# Stepwise mutation of a minibinder against tRNA sulfurtransferase

The target was a partial sequence of tRNA sulfurtransferase from Candidatus Erwinia haradaeae.

Target sequence: MPYIHQTVLYNDKKIKEIKNITNVKAYGPQYVVLDIRAPDEQKQHPLSLDNMLVKSLPFYKLSSQFSTLDQKKYYLLYCEHGIMSRLQTILLNEKGFKNVQAYRSTKK

Starting binder: SEALRRERRRLEEEFRKERVEYYERMLERMKRRARRRGIDVEEAEREIEKLIELLKNEKVKSGEDMIAIDKALDEKFEEVMSAL

Predicted structure:
Amino acid sequence: MPYIHQTVLYNDKKIKEIKNITNVKAYGPQYVVLDIRAPDEQKQHPLSLDNMLVKSLPFYKLSSQFSTLDQKKYYLLYCEHGIMSRLQTILLNEKGFKNVQAYRSTKK
Amino acid sequence: SEALRRERRRLEEEFRKERVEYYERMLERMKRRARRRGIDVEEAEREIEKLIELLKNEKVKSGEDMIAIDKALDEKFEEVMSAL
């Protein structure tokens, strides 16, 4: 079994804590993983997920280009350690986008 | 949203540390490859070191500013490494 498990805990004070989601099996086709790593990182360590659409959108393009994405879909931001994806989620939330969540794959 | 601003600042600091470590490793990788191939990268090394020092500077606190420096580093590394 691949290295995904559920570690996301949402508290009732959603503003205080941003968490990575780690289990994507329950998400339907309206969810898209955005690989937000810099292009060089994507080349060195390609991300492949069996049952999820993965699109590239480097983190430095998110501010200007997130609104051009299909807003009926929900985006899971991927980076290797979950730090950049959580920061970007906060920044996008501050711009009013709610269809976004940080995602981190778990590996040994 | 004082709690959100605190969490943002914490993540910005962790982001800075992670990216500095990453680019310092990339710089060493670039220098090793250049040495093996006898290619002079001294000017690129100086430019990359300047950008890394900007990223280390705690006065650069906006997440957007750090992201802009990261973009410049990534683009510079891609340019140089493709030529090695």
């Amino acid at each position: 079994m691949p290295y995904i498990h559920q570690t996301v805990l949402y508290n009732d004070k959603k503003i205080k804590e941003i968490k990575n989601i780690t289990n994507v099996k329950a998400y339907g086709p309206q969810y898209v993983v955005l690989d937000i790593r810099a292009p060089d990182e994507q080349k060195q360590h390609p991300l492949s997920l069996d049952n999820m659409l993965v699109k590239s959108l480097p983190f430095y393009k998110l501010s200007s280009q997130f609104s051009t994405l299909d807003q009926k879909k929900y985006y899971l931001l991927y980076c290797e350690h979950g730090i950049m994806s959580r920061l970007q989620t906060i920044l996008l939330n501050e711009k009013g986008f709610k269809n976004v969540q940080a995602y981190r794959s778990t590996k040994k | 949203s004082e709690a959100l601003r605190r969490e943002r600042r914490r993540l910005e600091e962790e982001f800075r540390k992670e990216r500095v470590e990453y680019y310092e490793r990339m710089l060493e990788r670039m220098k090793r490859r250049a040495r093996r191939r006898g290619i002079d990268v001294e000017e690129a090394e100086r430019e990359i070191e300047k950008l890394i020092e900007l990223l280390k500077n705690e006065k650069v606190k906006s997440g957007e500013d750090m992201i802009a420096i990261d973009k410049a580093l990534d683009e510079k590394f891609e340019e140089v490494m493709s030529a090695l």

All structures and binding outcomes described here were computed predictions, not measurements.

1. The first step changed the binder's E to L at position 7, R to E at 33 and D to I at 70. E7 had grazed target K16 and I18, R33 had no stable partner, and D70 lay against target F59. The result was a predicted gain, and this design became the parent. L7 packed against target I18 and I90, I70 stayed on F59, and E33 remained free. Replacing carboxylates beside hydrophobic side chains probably helped, though no mutation was tested alone.

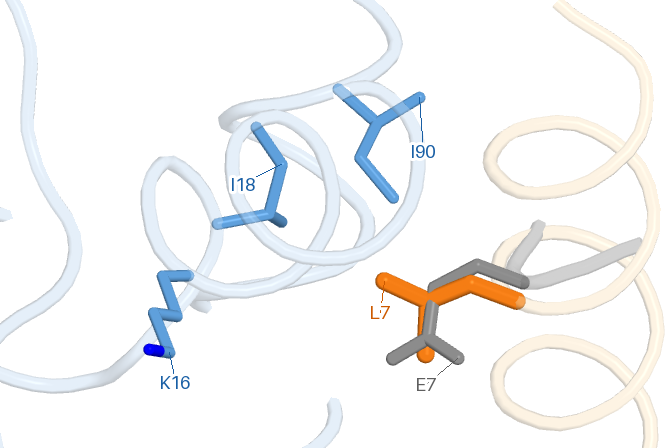
E to L at position 7 near target K16, I18 and I90, with the old side chain gray, the new one orange and target residues blue. The close-ups each come from a single predicted structure, whose polar contacts are dashed; the text follows the consensus of the predictions, so the two can differ.

2. Next came R to K at position 8, F to L at 15 and D to N at 74. On the target, R8 had touched I90 and L91 and formed a salt bridge with E94, F15 had rested on F59, M84 and L87, and D74 had brushed A38 and Y60. The variant was predicted to bind far worse and was dropped. It could not be placed reliably, so there were no contacts to show which mutation was responsible.

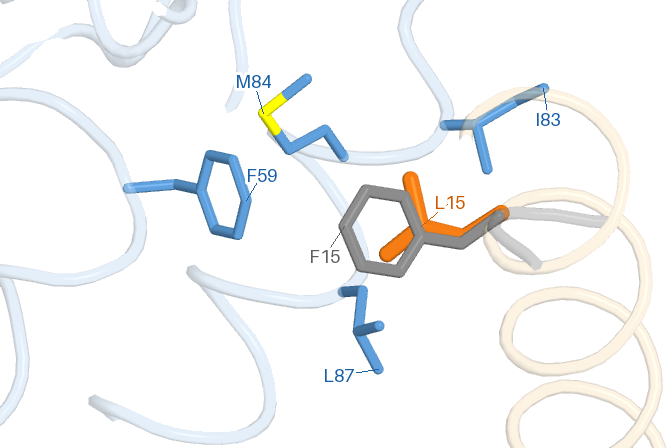
F to L at position 15, overlaid on the parent's pose, with target F59, M84 and L87.

3. This step combined L to R at position 4, which had skimmed target I18, with R to Y at 8, the partner of target I90, L91 and E94. A predicted loss left the parent in place. R4 only grazed target K14, I90 and N93, Y8 kept just I90, and binder L7 left target I18. The missing salt bridge was a plausible cause.

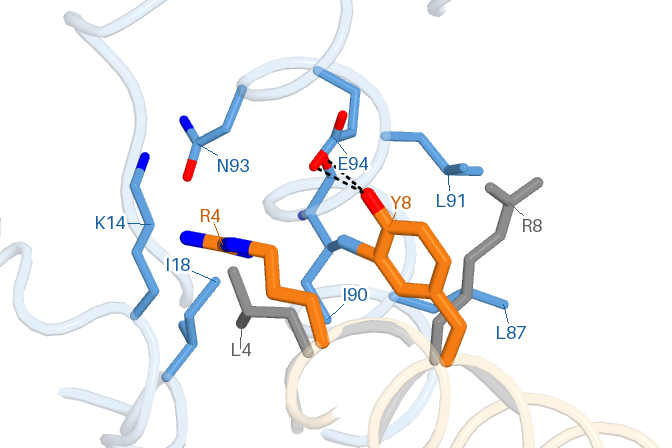
R to Y at position 8 and L to R at 4, with target I18, I90, L91 and E94.

4. R to L at position 8 replaced the same arginine on its own. This too was predicted to bind worse than the parent and was set aside. L8 held target I90 but neither L91 nor E94, and binder L7 again lost target I18. Arginine seemed to offer what leucine and tyrosine could not: a long stem for packing and a positive tip for E94.

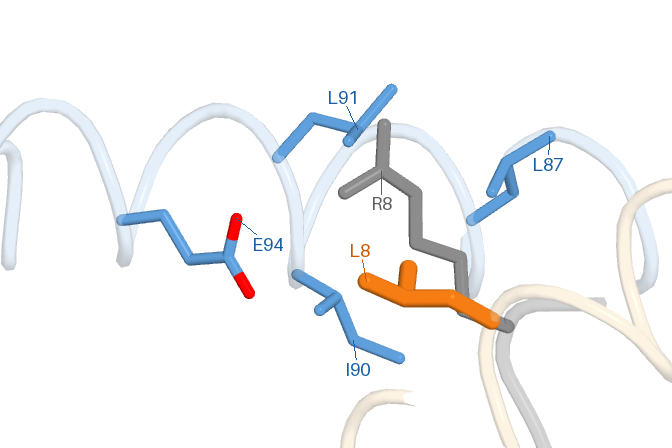
R to L at position 8, with target I90, L91 and E94.

5. F to I at position 15, Y to R at 22 and D to T at 74 went in together. F15 had covered target F59, M84 and L87, Y22 had leaned on target E41, and D74 had scarcely reached target A38 and Y60. The predicted loss was large, and the parent stayed. No dependable binding arrangement emerged, leaving the cause unresolved.

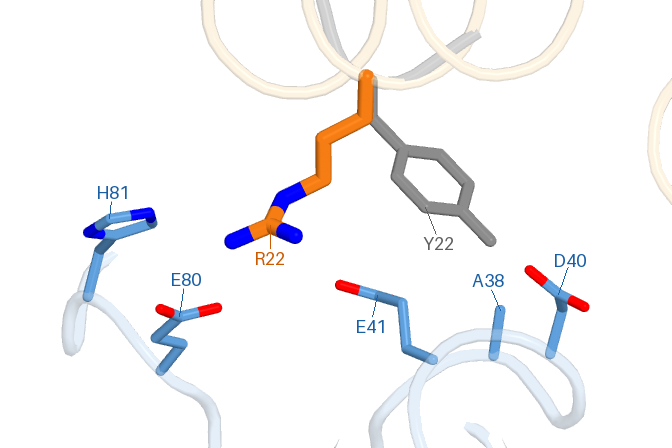
Y to R at position 22, overlaid on the parent's pose, with target A38, D40 and E41.

6. The mutations here were L to A at position 4, lightly touching target I18, and E to M at 18, which sat on target H81 near the like-charged E41. Predicted binding fell sharply, and neither was kept. M18 packed against target H81 and I83, but A4 had no lasting contact and binder L7 lost target I18. Any relief of repulsion was apparently outweighed, perhaps by poorer packing at the start of the helix.

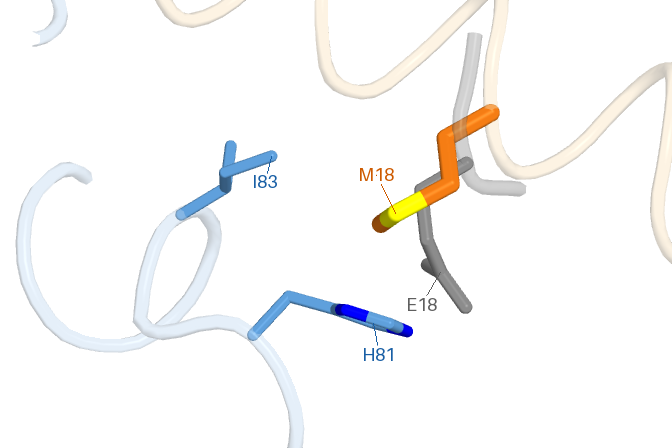
E to M at position 18, with target H81 and I83.

7. A single mutation, R to F at position 19, replaced the salt-bridge partner of target E41. The design was predicted to bind far worse and was discarded. Although it had no reliable placement, the likely explanation was that an aromatic ring could not answer the charge on E41.

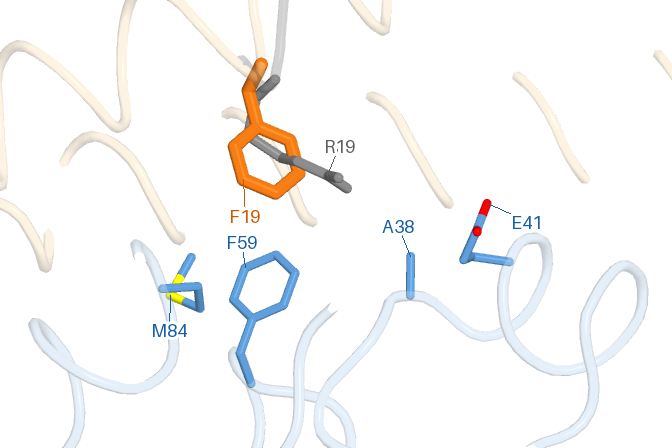
R to F at position 19, with target E41, F59 and M84.

8. This step made L to F at position 11, E to A at 18 and R to H at 29. L11 had packed against target R86 and L87, E18 against target H81, and R29 against target Q44 while pairing with D40. The outcome was a predicted loss, so the parent stood. The binder sat differently, with F11 on target K16, A18 on target I83, and H29 touching target P39 and hydrogen-bonding to D40. The bulkier F11 may not have fitted the original seat, but its effect was not isolated.

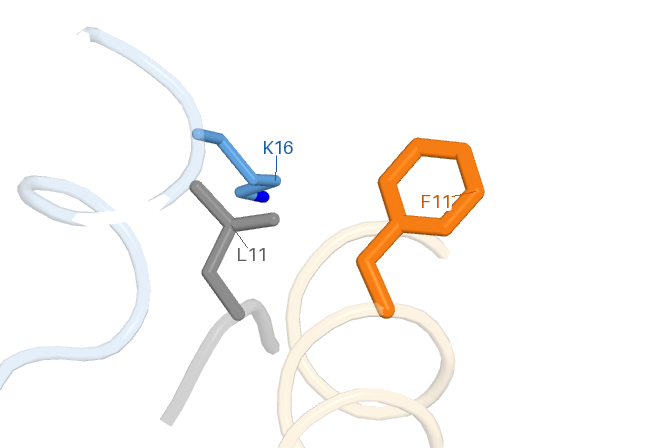
L to F at position 11 beside target K16, with the parent overlaid on the variant's pose.

9. F to M at position 15 was paired with M to L at 26. F15 had contacted target F59, M84 and L87, and M26 target D40. The pair was predicted to bind better and was carried forward. M15 kept M84 and L87, and L26 kept D40. Binder R19, Y22 and K71 gained packing on target M84, A38 and Y60 respectively, while binder L7 and I67 lost target I18 and Y60. Flexible methionine may have let its neighbors settle, although L26 could share the credit.

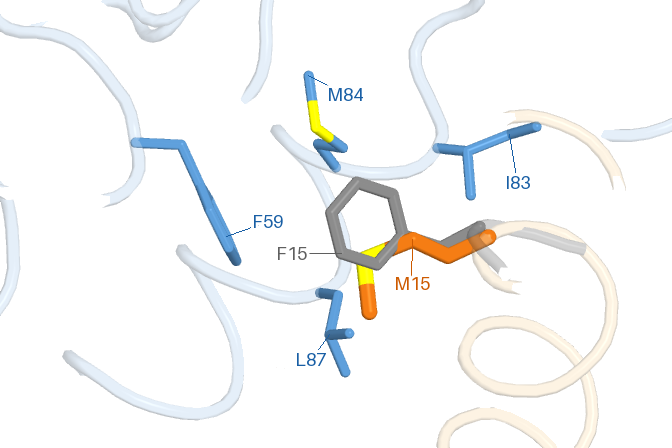
F to M at position 15, with target F59, M84 and L87.

10. R to F at position 29 exchanged the arginine that paired with target D40 and lay against Q44. A large predicted loss ruled it out, and no trustworthy complex formed. As at binder position 19, the acidic patch seemed to need a positive partner.

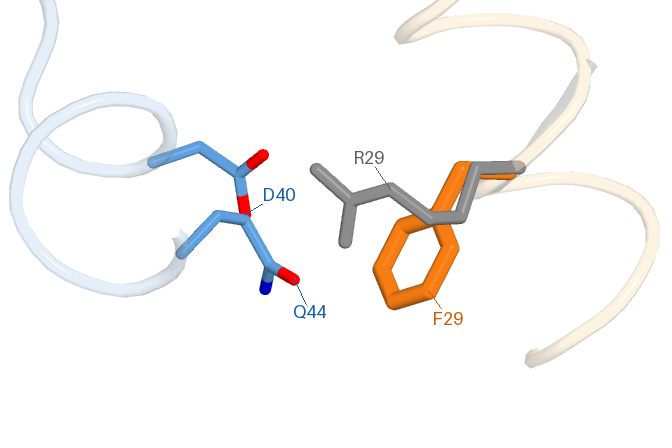
R to F at position 29, overlaid on the parent's pose, with target D40 and Q44.

11. Then came L to A at position 4, L to D at 11 and L to K at 26. L4 had touched target I90, L11 target I83, R86 and L87, and L26 target D40. The variant was predicted to bind far worse and was not retained. With no credible placement the cause was uncertain, but burying aspartate against I83 and L87 could have been costly even with R86 nearby.

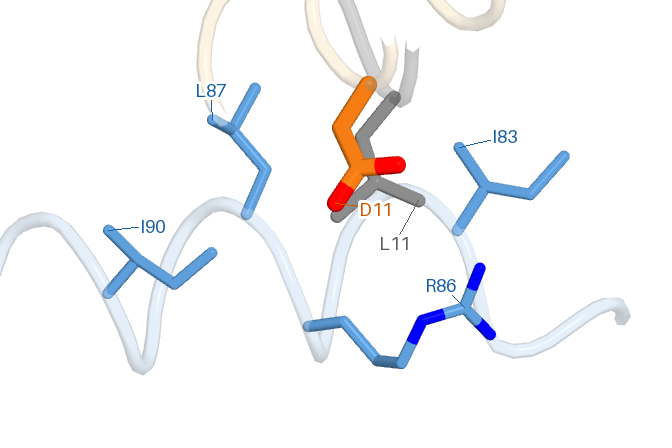
L to D at position 11, with target I83, R86 and L87.

12. I to W at position 70 enlarged the side chain resting on target F59. Predicted binding was essentially unchanged, and the parent kept isoleucine. W70 reached target F59 and Y60, but binder I67 lost F59 and binder E75 lost Y60. Despite some added packing by binder R8 and E18, gains and losses appeared to cancel.

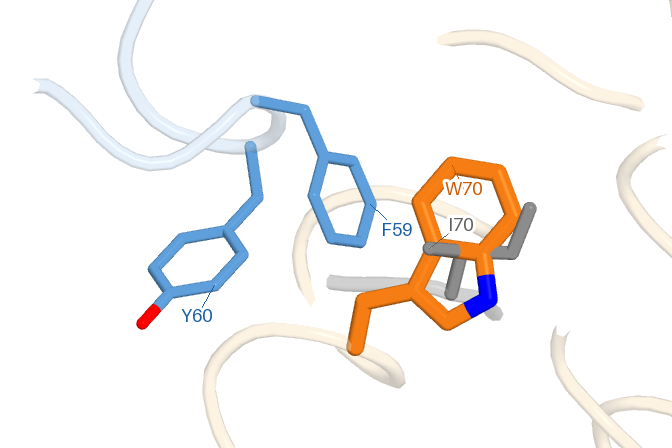
I to W at position 70, with target F59 and Y60.

13. L to M at position 7 accompanied L to V at 11. L7 had packed against target I15 and I90, and L11 against target I83, R86 and L87. Together they brought a large predicted loss and were rejected. M7 lost I15, V11 traded I83 for I90, and binder L4 and R19 came off target I90 and M84 respectively. Leucine's shape at one or both sites probably mattered more than a new salt bridge from binder E14 to target R86.

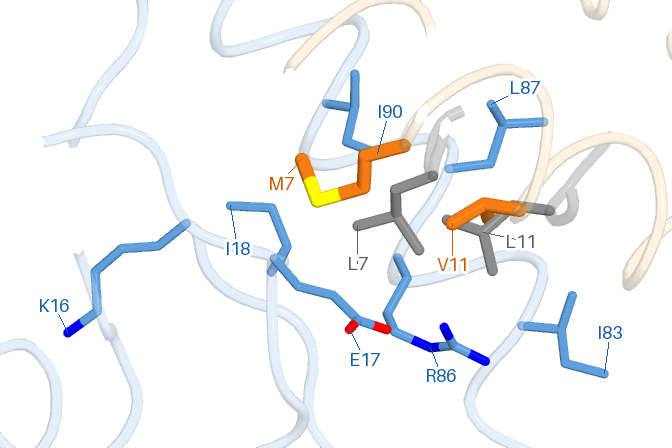
L to V at position 11 and L to M at 7, with target I83, R86, L87 and I90.

14. R to A at position 10 trimmed a residue that only brushed target V8. The prediction barely moved, and the parent was retained. A10 made no steady contact, suggesting a peripheral position.

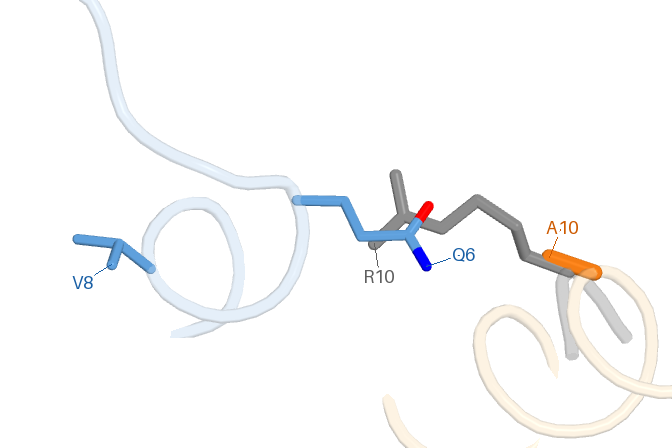
R to A at position 10, with target Q6 and V8.

15. D to E at position 74 lengthened an acidic side chain lying on target Y60. A predicted gain made this the new parent. E74 stayed on Y60, binder I67 shifted from target F59 to Y60, and binder E18 gained target I83, while binder E75 and E78 left target Y60 and P39. The extra methylene may have seated the third helix more comfortably, though the contacts gave no clear explanation.

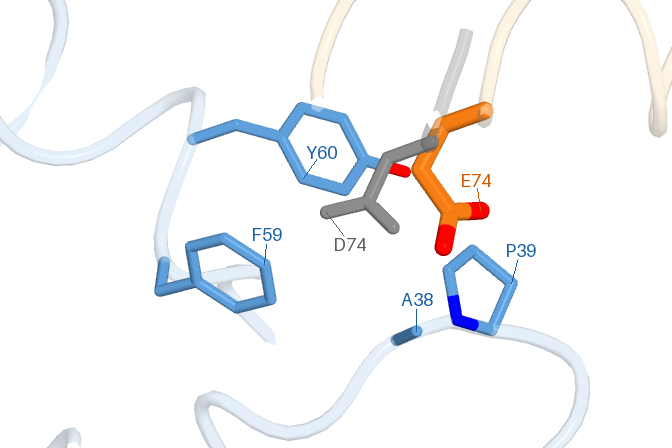
D to E at position 74, with target P39, F59 and Y60.

16. E to Y at position 18 was combined with Y to N at 22. E18 had sat on target I83 near E41, and Y22 on target A38 and E41. The design was predicted to bind far worse, and the parent remained. The binder moved, putting Y18 on target F59 and Y60, and N22 on target M84 and L87 with a hydrogen bond to Q88. Relocating the aromatic ring perhaps undermined the original fit.

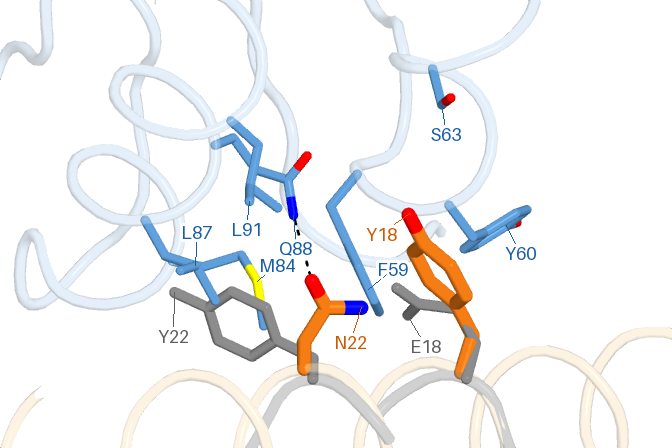
Y to N at position 22 and E to Y at 18, with the parent overlaid on the variant's pose, near target F59, Y60, M84, L87 and Q88.

The best design came from step 15 and was predicted to bind far better than the start. It carried E to L at position 7, F to M at 15, M to L at 26, R to E at 33, D to I at 70 and D to E at 74.

Final binder: SEALRRLRRRLEEEMRKERVEYYERLLERMKREARRRGIDVEEAEREIEKLIELLKNEKVKSGEDMIAIIKALEEKFEEVMSAL

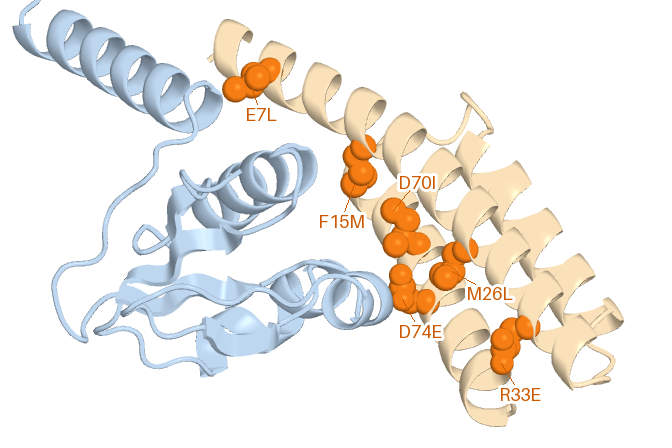
The final complex, with the target pale blue, the binder pale orange and side chains that differ from the start as orange spheres.

The predictions favored a binder whose first helix laid aliphatic side chains (L4, L7, L11 and M15) along target I15, I83, M84, L87 and I90. Arginines flanked that strip, with binder R8, R19 and R29 pairing with target E94, E41 and D40 respectively, while binder Y22 and L26 packed against the acidic patch. On the binder's third helix, a hydrophobic residue at 70 covered target F59, with no advantage from tryptophan, and I67, K71 and E74 met target Y60, glutamate being preferred to aspartate at 74.

The clearest thing to avoid was replacing a salt-bridging arginine with a hydrophobic residue. Variants that altered binder L4, L11, E18 or Y22 were also predicted to bind worse, though always alongside other mutations, so even the apparent repulsion between binder E18 and target E41 offered no easy gain.